# Side-chain swaps in a minibinder for a GSKIP domain-containing protein

Target, a GSKIP domain-containing protein: MAKEINDVLLEEDQWKEEAAAVVQDVKDHLKEIRVSEILRGNEREIHFNLTTLEENTFCVQLSSSGFRIVSRSYDTNSISDGPSFETPYSLLNSISEKFKESFGHALEAKLQALQGT

Starting binder: SEELKRLAQEIIDMLRLPNPEEYLIEMLGVMEEILEAFKDDDAILAKALDLGHDLGQFIVVVSPDADLRKYGLAYAKEQKRRHEAVLAKMAQ

Modelled complex:
Amino acid sequence: MAKEINDVLLEEDQWKEEAAAVVQDVKDHLKEIRVSEILRGNEREIHFNLTTLEENTFCVQLSSSGFRIVSRSYDTNSISDGPSFETPYSLLNSISEKFKESFGHALEAKLQALQGT
Amino acid sequence: SEELKRLAQEIIDMLRLPNPEEYLIEMLGVMEEILEAFKDDDAILAKALDLGHDLGQFIVVVSPDADLRKYGLAYAKEQKRRHEAVLAKMAQ
Repeated sequence: MAKEINDVLLEEDQWKEEAAAVVQDVKDHLKEIRVSEILRGNEREIHFNLTTLEENTFCVQLSSSGFRIVSRSYDTNSISDGPSFETPYSLLNSISEKFKESFGHALEAKLQALQGT
Repeated sequence: SEELKRLAQEIIDMLRLPNPEEYLIEMLGVMEEILEAFKDDDAILAKALDLGHDLGQFIVVVSPDADLRKYGLAYAKEQKRRHEAVLAKMAQ
């Protein structure tokens, strides 16, 4: 009984930690990303609102099936049959050319800094 | 050093190609050359390990090959671990 309750709490905390890690990993390559507080998560899913560098908006669902675009508007789940992606990177690559370019530019900048040391 | 500038430029040149995802294995090879060449210089090695972490993440972002994405993730984690170890050594 107590272990099952703790396991549920750990699983919910794992989703929150995973969502926070996703935000940290990609935020510098987007105009905005944050967890949706209106499409509240549960033990099965969490939603992100994000704006690409192109200024296009999306709502993205993370679940056991992976990452899926569920709307082109914040806090909305209106698309039921789009593809699932195993990583946030593959999803963001599919909707944002500037996302890929931003990673490349950041890496190039670090290489140039290394050349100057 | 001129060696460091040359090796870093090789990766920069590949990143500037229109299809950099086709050169990820070559980039990793050059990254390993940098790490080996400067393994005894903690200050440069720390910066190179930080760079290697970012290269691993870049591979996860851009590679169409699922196996290479998995490798990139593991590579990033390992270079981050080594980076933290070198920083701790330097602080002693």

Every structure and binding outcome here comes from computation rather than experiment.

## Leu51 to Glu, Leu55 to Arg

Problem: On binder helix 3, Leu51 rests against target Leu111, and Leu55 grazes target Leu107. Are these swaps favourable for binding?

Solution: No, they are predicted to be very unfavourable, and the starting design remains the baseline. No reliable bound arrangement emerges, probably because charges are costly to bury against leucines.

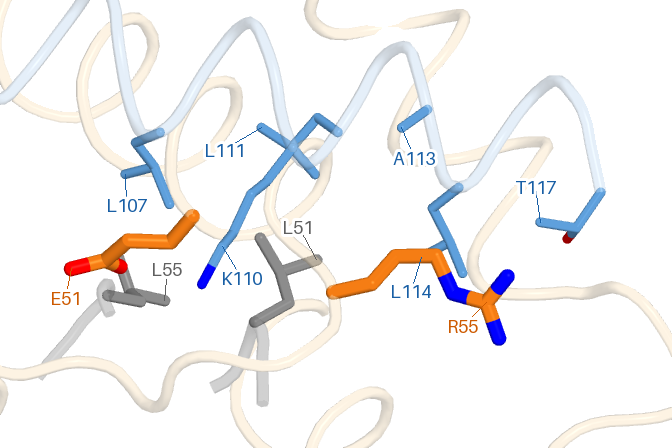
Leu51 to Glu and Leu55 to Arg, overlaid on the baseline pose near target Leu107 and Leu111, with old side chains gray, new ones orange and target residues blue. Throughout, dashed lines are the polar contacts of just the one model drawn; the text goes by what most predictions agree on, which may be fewer bonds.

## Lys5 to Leu, Ala8 to Gln, Arg69 to Lys

Problem: Lys5 and Ala8 on binder helix 1 meet target Gln115, while Arg69 on helix 4 has no lasting contact. Do these swaps disrupt association?

Solution: Yes, modelled association suffers, so the baseline stays. Gln8 reaches target Leu114 and Gln115, but position 5 loses its backbone hydrogen bond to Gln115. Extra bulk at 8 may shift the helix.

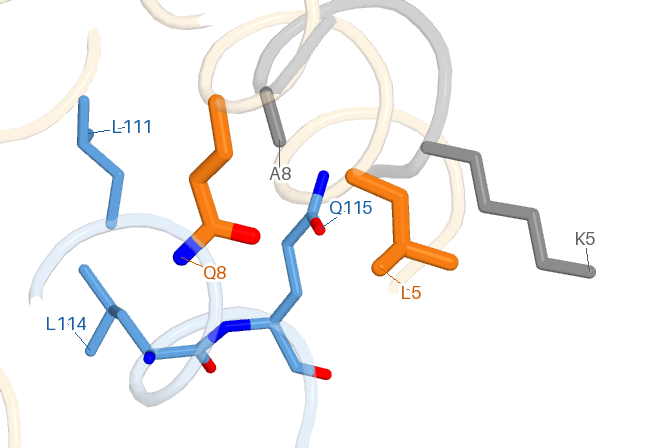
Ala8 to Gln and Lys5 to Leu beside target Leu114 and Gln115.

## Gln9 to Phe, Leu51 to Asp

Problem: Binder Gln9 hydrogen-bonds to target Gln115, and Leu51 touches target Leu111. Is this variant a weaker or stronger partner?

Solution: Far weaker, the prediction says, and it is dropped. It has no dependable bound structure. An acid facing a nonpolar surface is again suspect, though Phe9 may contribute.

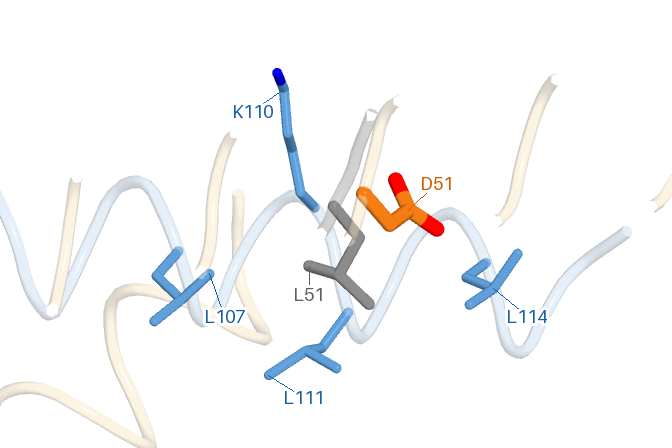
Leu51 to Asp, overlaid on the baseline pose near target Leu107 and Leu111.

## Lys47 to Gln, Leu51 to Thr, Gln57 to Ile

Problem: Binder Lys47 touches target Leu114 and Thr117, Leu51 meets target Leu111, and Gln57 skims target Asp25 and Phe103. Do these swaps strengthen the hold?

Solution: Yes, predicted binding strengthens, and this becomes the baseline. Thr51 fits against target Lys110 and Leu111, Ile57 against target Tyr89 and Phe103, and Leu55 settles onto target Leu107. Gln47 makes only glancing contact. Closer packing along helix 3 may explain the gain, but no swap is isolated.

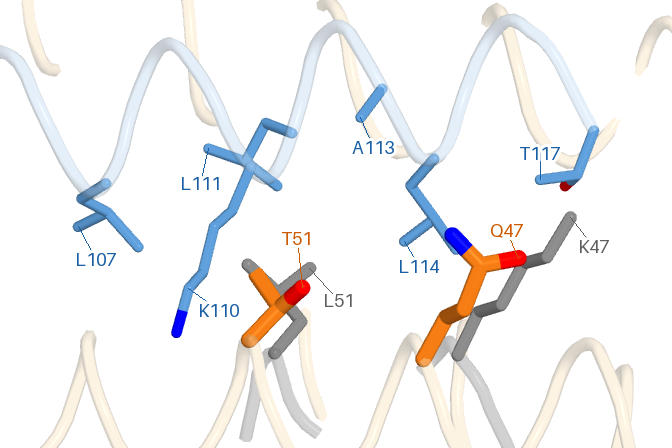
Leu51 to Thr and Lys47 to Gln near target Lys110, Leu111 and Leu114.

## Val62 to Trp

Problem: Val62, on binder helix 3, lies against target Lys100. Does tryptophan hurt or help?

Solution: It helps computed binding and joins the baseline. Trp62 keeps that contact and hydrogen-bonds to the lysine's backbone. The likely advantage is a broad ring with an NH donor, which valine lacks.

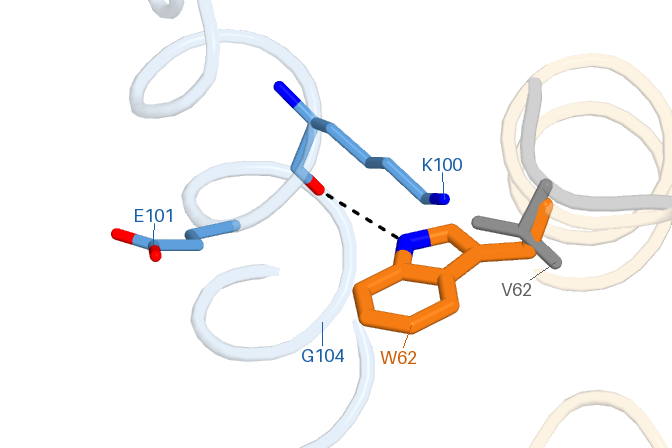
Val62 to Trp beside target Lys100, Glu101 and Gly104.

## Lys5 to Met, Ala8 to Gly, Arg16 to Gln

Problem: Binder Lys5 and Ala8 touch target Gln115, and Arg16 forms a salt bridge with target Glu108. Is this variant stickier?

Solution: No, it is modelled as about equally sticky and is not kept. Met5 retains the backbone hydrogen bond, Gly8 loses most contact, and Gln16 hydrogen-bonds to target Glu108. The salt bridge seems dispensable.

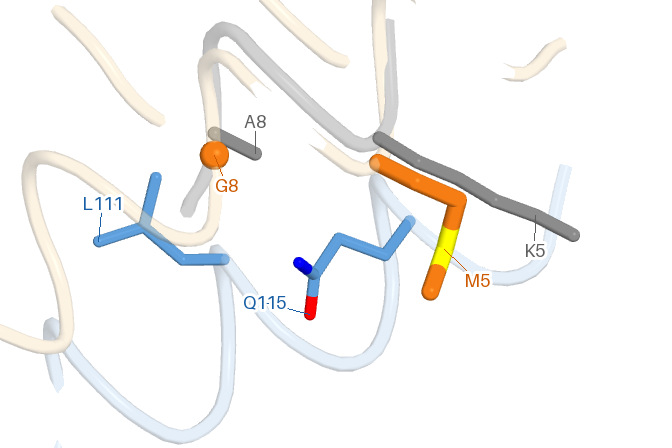
Lys5 to Met and Ala8 to Gly near target Leu111 and Gln115.

## Gln47 to Asn, Leu55 to Ser, Leu73 to Arg

Problem: Binder Gln47 brushes the target's C-terminal end, Leu55 contacts target Leu107, and Leu73 on helix 4 grazes target Thr87 and Tyr89. Are these swaps favourable?

Solution: They are neutral in the prediction, so the baseline stands. Arg73 gains a salt bridge with target Glu86, while Ser55 nearly loses target Leu107. Gain and loss may cancel.

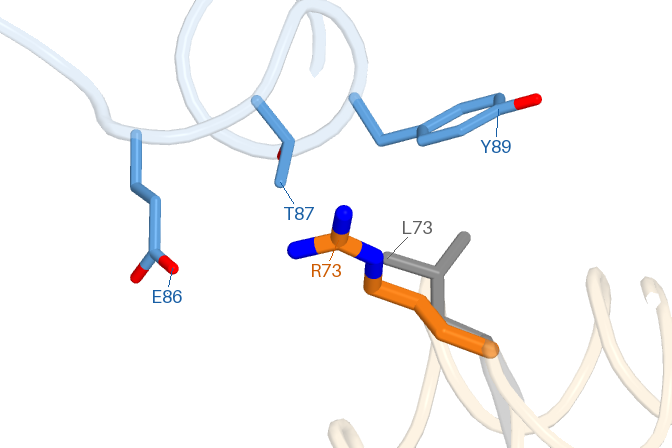
Leu73 to Arg near target Glu86, Thr87 and Tyr89.

## Trp62 to Glu

Problem: Binder Trp62 leans on target Lys100 and bonds to its backbone. Does glutamate disrupt association?

Solution: Yes, predicted association weakens, and Trp62 stays. Despite its opposite charge, Glu62 hardly reaches the lysine, and binder Phe58 and Val61 lose contact with target Phe103. The ring may also steady neighbouring packing.

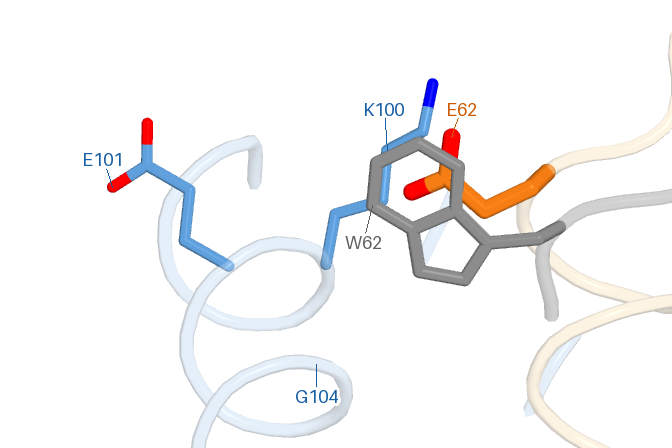
Trp62 to Glu beside target Lys100 and Glu101.

## Val60 to Thr, Trp62 to Ser, Arg81 to Lys

Problem: Binder Val60 touches target Tyr89, Trp62 holds target Lys100, and Arg81 has no stable contact. Is this partner weaker or stronger?

Solution: Weaker, as modelled, and it is set aside. Thr60 still meets the tyrosine, but Ser62 scarcely reaches the lysine. Losing tryptophan's packing and hydrogen bond is the likeliest cause.

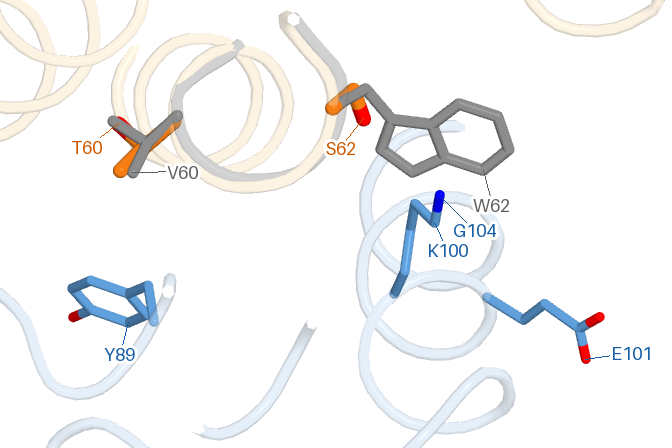
Trp62 to Ser and Val60 to Thr near target Tyr89 and Lys100.

## Thr51 to Glu, Trp62 to Met, Lys80 to Tyr

Problem: Binder Thr51 meets target Leu111, Trp62 holds target Lys100, and Lys80 skims target Asp25. Do these swaps strengthen the hold?

Solution: No, computed binding gets far weaker, leaving the baseline unchanged. Glu51 lies against target Lys110 and Leu111 without a salt bridge, and neither Met62 nor Tyr80 keeps steady contact. A poorly placed charge probably compounds the loss of tryptophan.

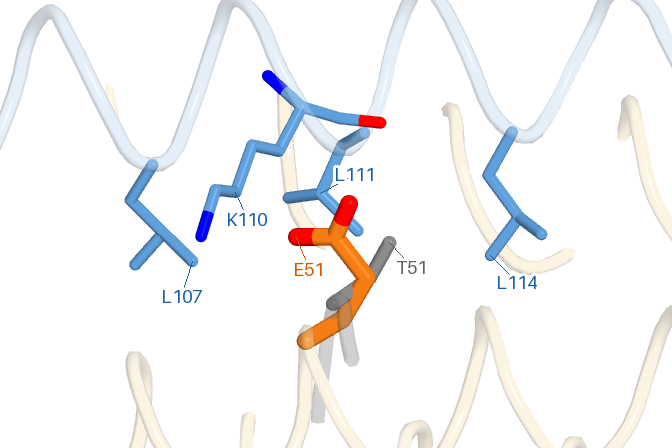
Thr51 to Glu beside target Lys110 and Leu111.

## Leu4 to Met, Thr51 to Tyr, Trp62 to Ala

Problem: These binder residues touch target Leu114, Leu111 and Lys100, respectively. Do the swaps hurt or help?

Solution: They hurt predicted binding greatly and are discarded. Met4 keeps its contact, and Tyr51 spreads across target Lys110, Leu111 and Leu114, but Ala62 loses the hydrogen bond. Crowding at 51 may add to the cost of removing Trp62.

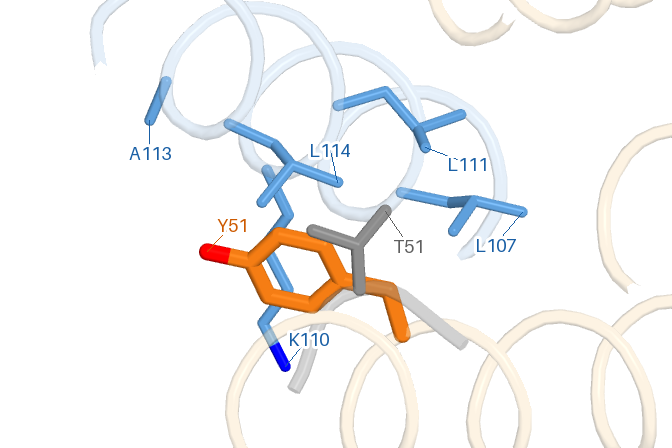
Thr51 to Tyr among target Lys110, Leu111 and Leu114.

## Arg16 to Glu

Problem: Binder Arg16 pairs with target Glu108. Does reversing its charge make the binder stickier?

Solution: No, expected stickiness is about equal, and Arg16 stays. Glu16 rests against target Glu108 despite their like charges, suggesting that charge matters little here, perhaps because water screens it.

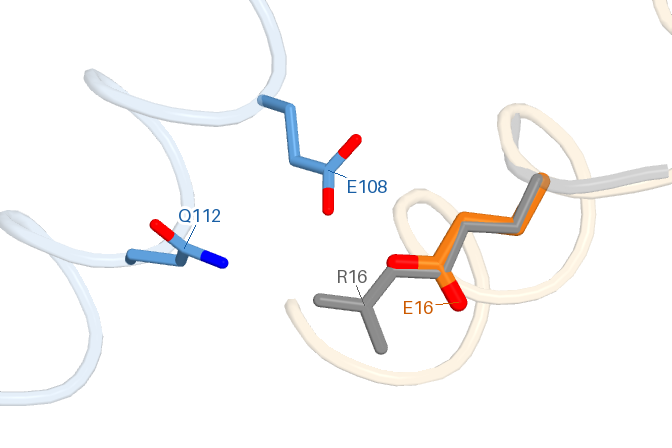
Arg16 to Glu near target Glu108 and Gln112.

## Ala8 to Ser, Gln9 to Tyr

Problem: Binder Ala8 touches target Gln115, and Gln9 hydrogen-bonds to it. Are these swaps favourable?

Solution: They are predicted to be neither favourable nor harmful, and are not kept. Both new residues touch target Gln115, and Tyr9 hydrogen-bonds to target Gln112, possibly offsetting lost bonds from positions 5 and 9.

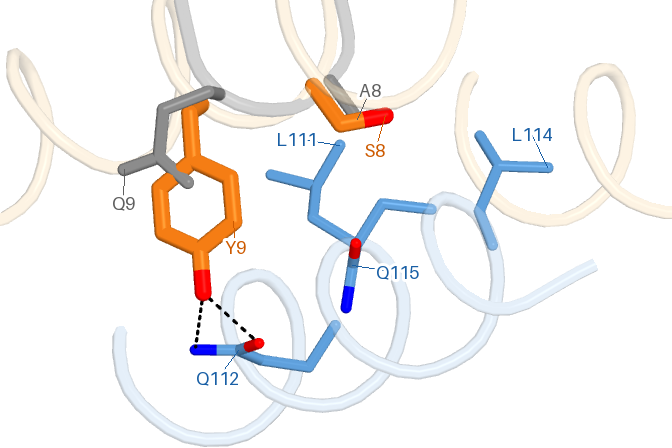
Ala8 to Ser and Gln9 to Tyr beside target Gln112 and Gln115.

## Ile12 to Phe

Problem: Ile12, on binder helix 1, sits among target Glu108, Leu111 and Gln112. Does phenylalanine disrupt association?

Solution: No, modelled association is essentially unaffected, and the baseline stands. Phe12 has the same partners, although binder Lys5 loses its backbone hydrogen bond. Either nonpolar shape apparently serves.

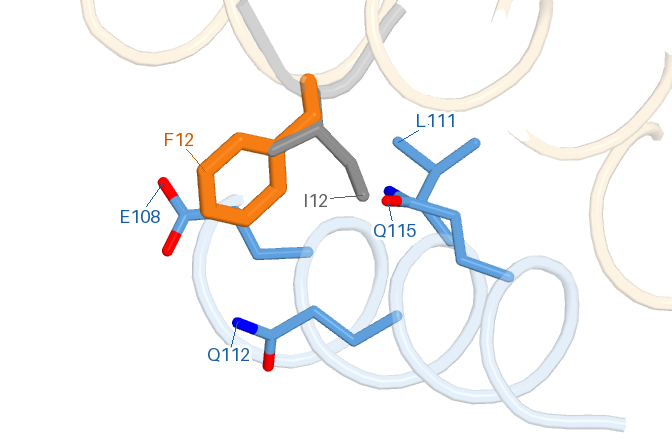
Ile12 to Phe among target Glu108, Leu111 and Gln112.

## Ala43 to Glu, Ile57 to Gln

Problem: On binder helix 3, Ala43 has no lasting target contact, while Ile57 touches target Tyr89 and Phe103. Is this partner weaker or stronger?

Solution: Stronger, by prediction, and it becomes the baseline. The restored Gln57 still touches target Phe103 and hydrogen-bonds to target Tyr89 and the backbone of target Asp25. Its amide plausibly suits this partly polar site, though Glu43, without steady contact, could contribute indirectly. Ile57 may therefore have been a passenger in the earlier gain.

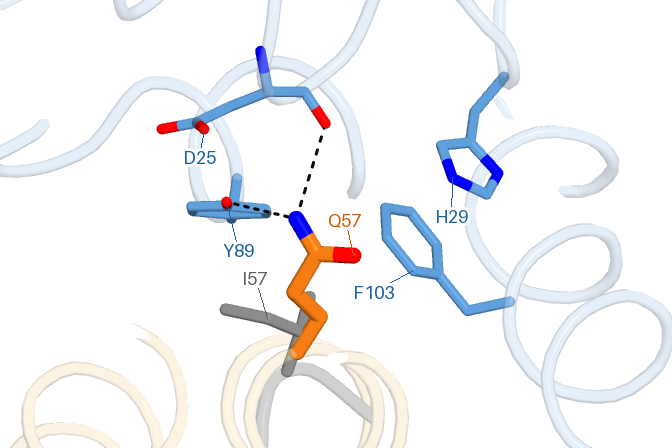
Ile57 to Gln near target Asp25, Tyr89 and Phe103.

## Arg16 to Val

Problem: Binder Arg16 still bridges to target Glu108. Does valine strengthen the hold?

Solution: No, computed binding stays roughly level, and the baseline is kept. Val16 only grazes the glutamate, further evidence that this salt bridge adds little.

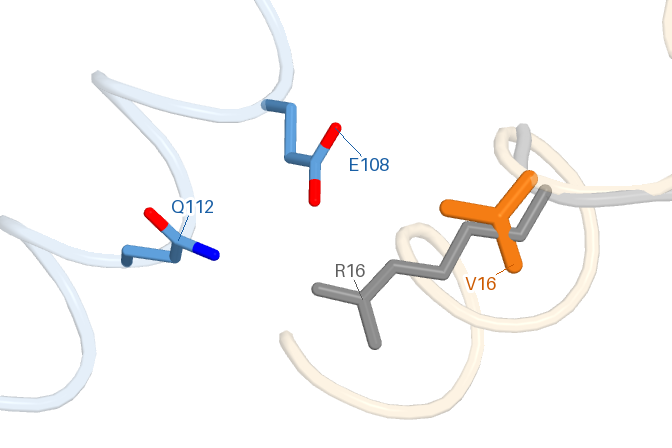
Arg16 to Val near target Glu108 and Gln112.

## Ala8 to Asp, Gln47 to Ile, Asp50 to Gln

Problem: Binder Ala8 meets target Gln115, Gln47 brushes target Leu114, and Asp50 forms a salt bridge with target Lys110. Do these swaps hurt or help?

Solution: Neither, in the prediction, so none is kept. Asp8 adds contact with target Leu111 and Ile47 settles on target Leu114, while Gln50 touches the lysine without a salt bridge. Added packing may balance the losses.

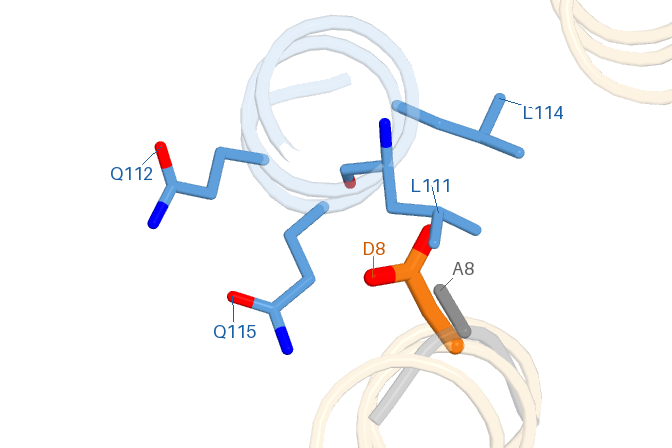
Ala8 to Asp beside target Leu111 and Gln115.

## Thr51 to Phe, Phe58 to Met

Problem: Binder Thr51 touches target Lys110 and Leu111, and Phe58 covers target Phe103, Gly104 and Leu107. Is this variant stickier?

Solution: No, it is modelled as far less sticky and is dropped. Phe51 additionally reaches target Leu107, but Met58 loses target Phe103 and Gly104. Excess bulk at 51, lost ring packing at 58, or both may be responsible.

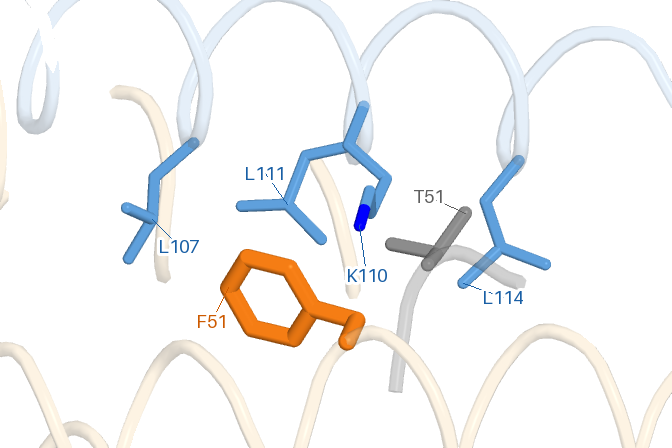
Thr51 to Phe among target Leu107, Lys110 and Leu111.

## What the target wants from a binder

The best design carries Ala43 to Glu, Lys47 to Gln, Leu51 to Thr and Val62 to Trp. Its predicted binding ranks far above the start, with a confidently modelled interface.

Final binder: SEELKRLAQEIIDMLRLPNPEEYLIEMLGVMEEILEAFKDDDEILAQALDTGHDLGQFIVVWSPDADLRKYGLAYAKEQKRRHEAVLAKMAQ

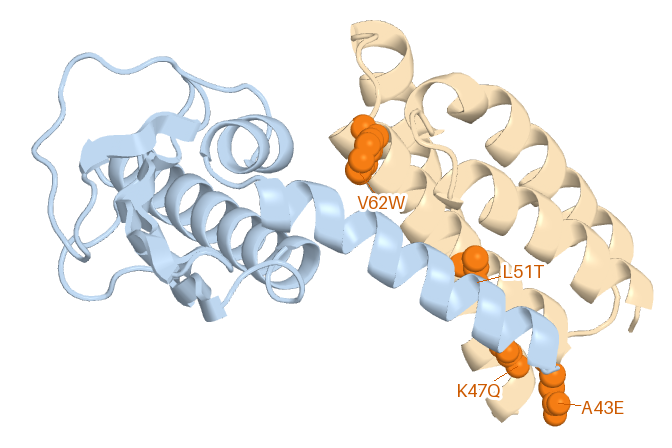
The final complex, with the target pale blue, the binder pale orange and side chains that differ from the start as orange spheres.

The predictions favour nonpolar cover for target Leu107, Leu111 and Leu114, supplied by binder Leu4, Ile11, Ile12, Leu15, Ala48 and Leu55. Binder Asp50 and Asp54 pair with target Lys110, while Phe58, Val60 and Val61 cover the patch around target Phe103 and Tyr89. Several of these positions are never varied, so their roles rest on the modelled structure.

The clearest preference is for tryptophan at binder position 62, packing against target Lys100 and bonding to its backbone. Combined swaps also point to compact threonine at 51 and hydrogen-bonding glutamine at 57. Helix 1 is more forgiving, especially at 16.

The predictions argue against replacing Trp62 and against acidic or aromatic residues at 51, although those are only tested alongside other swaps. Keeping the ring at 58 also looks prudent.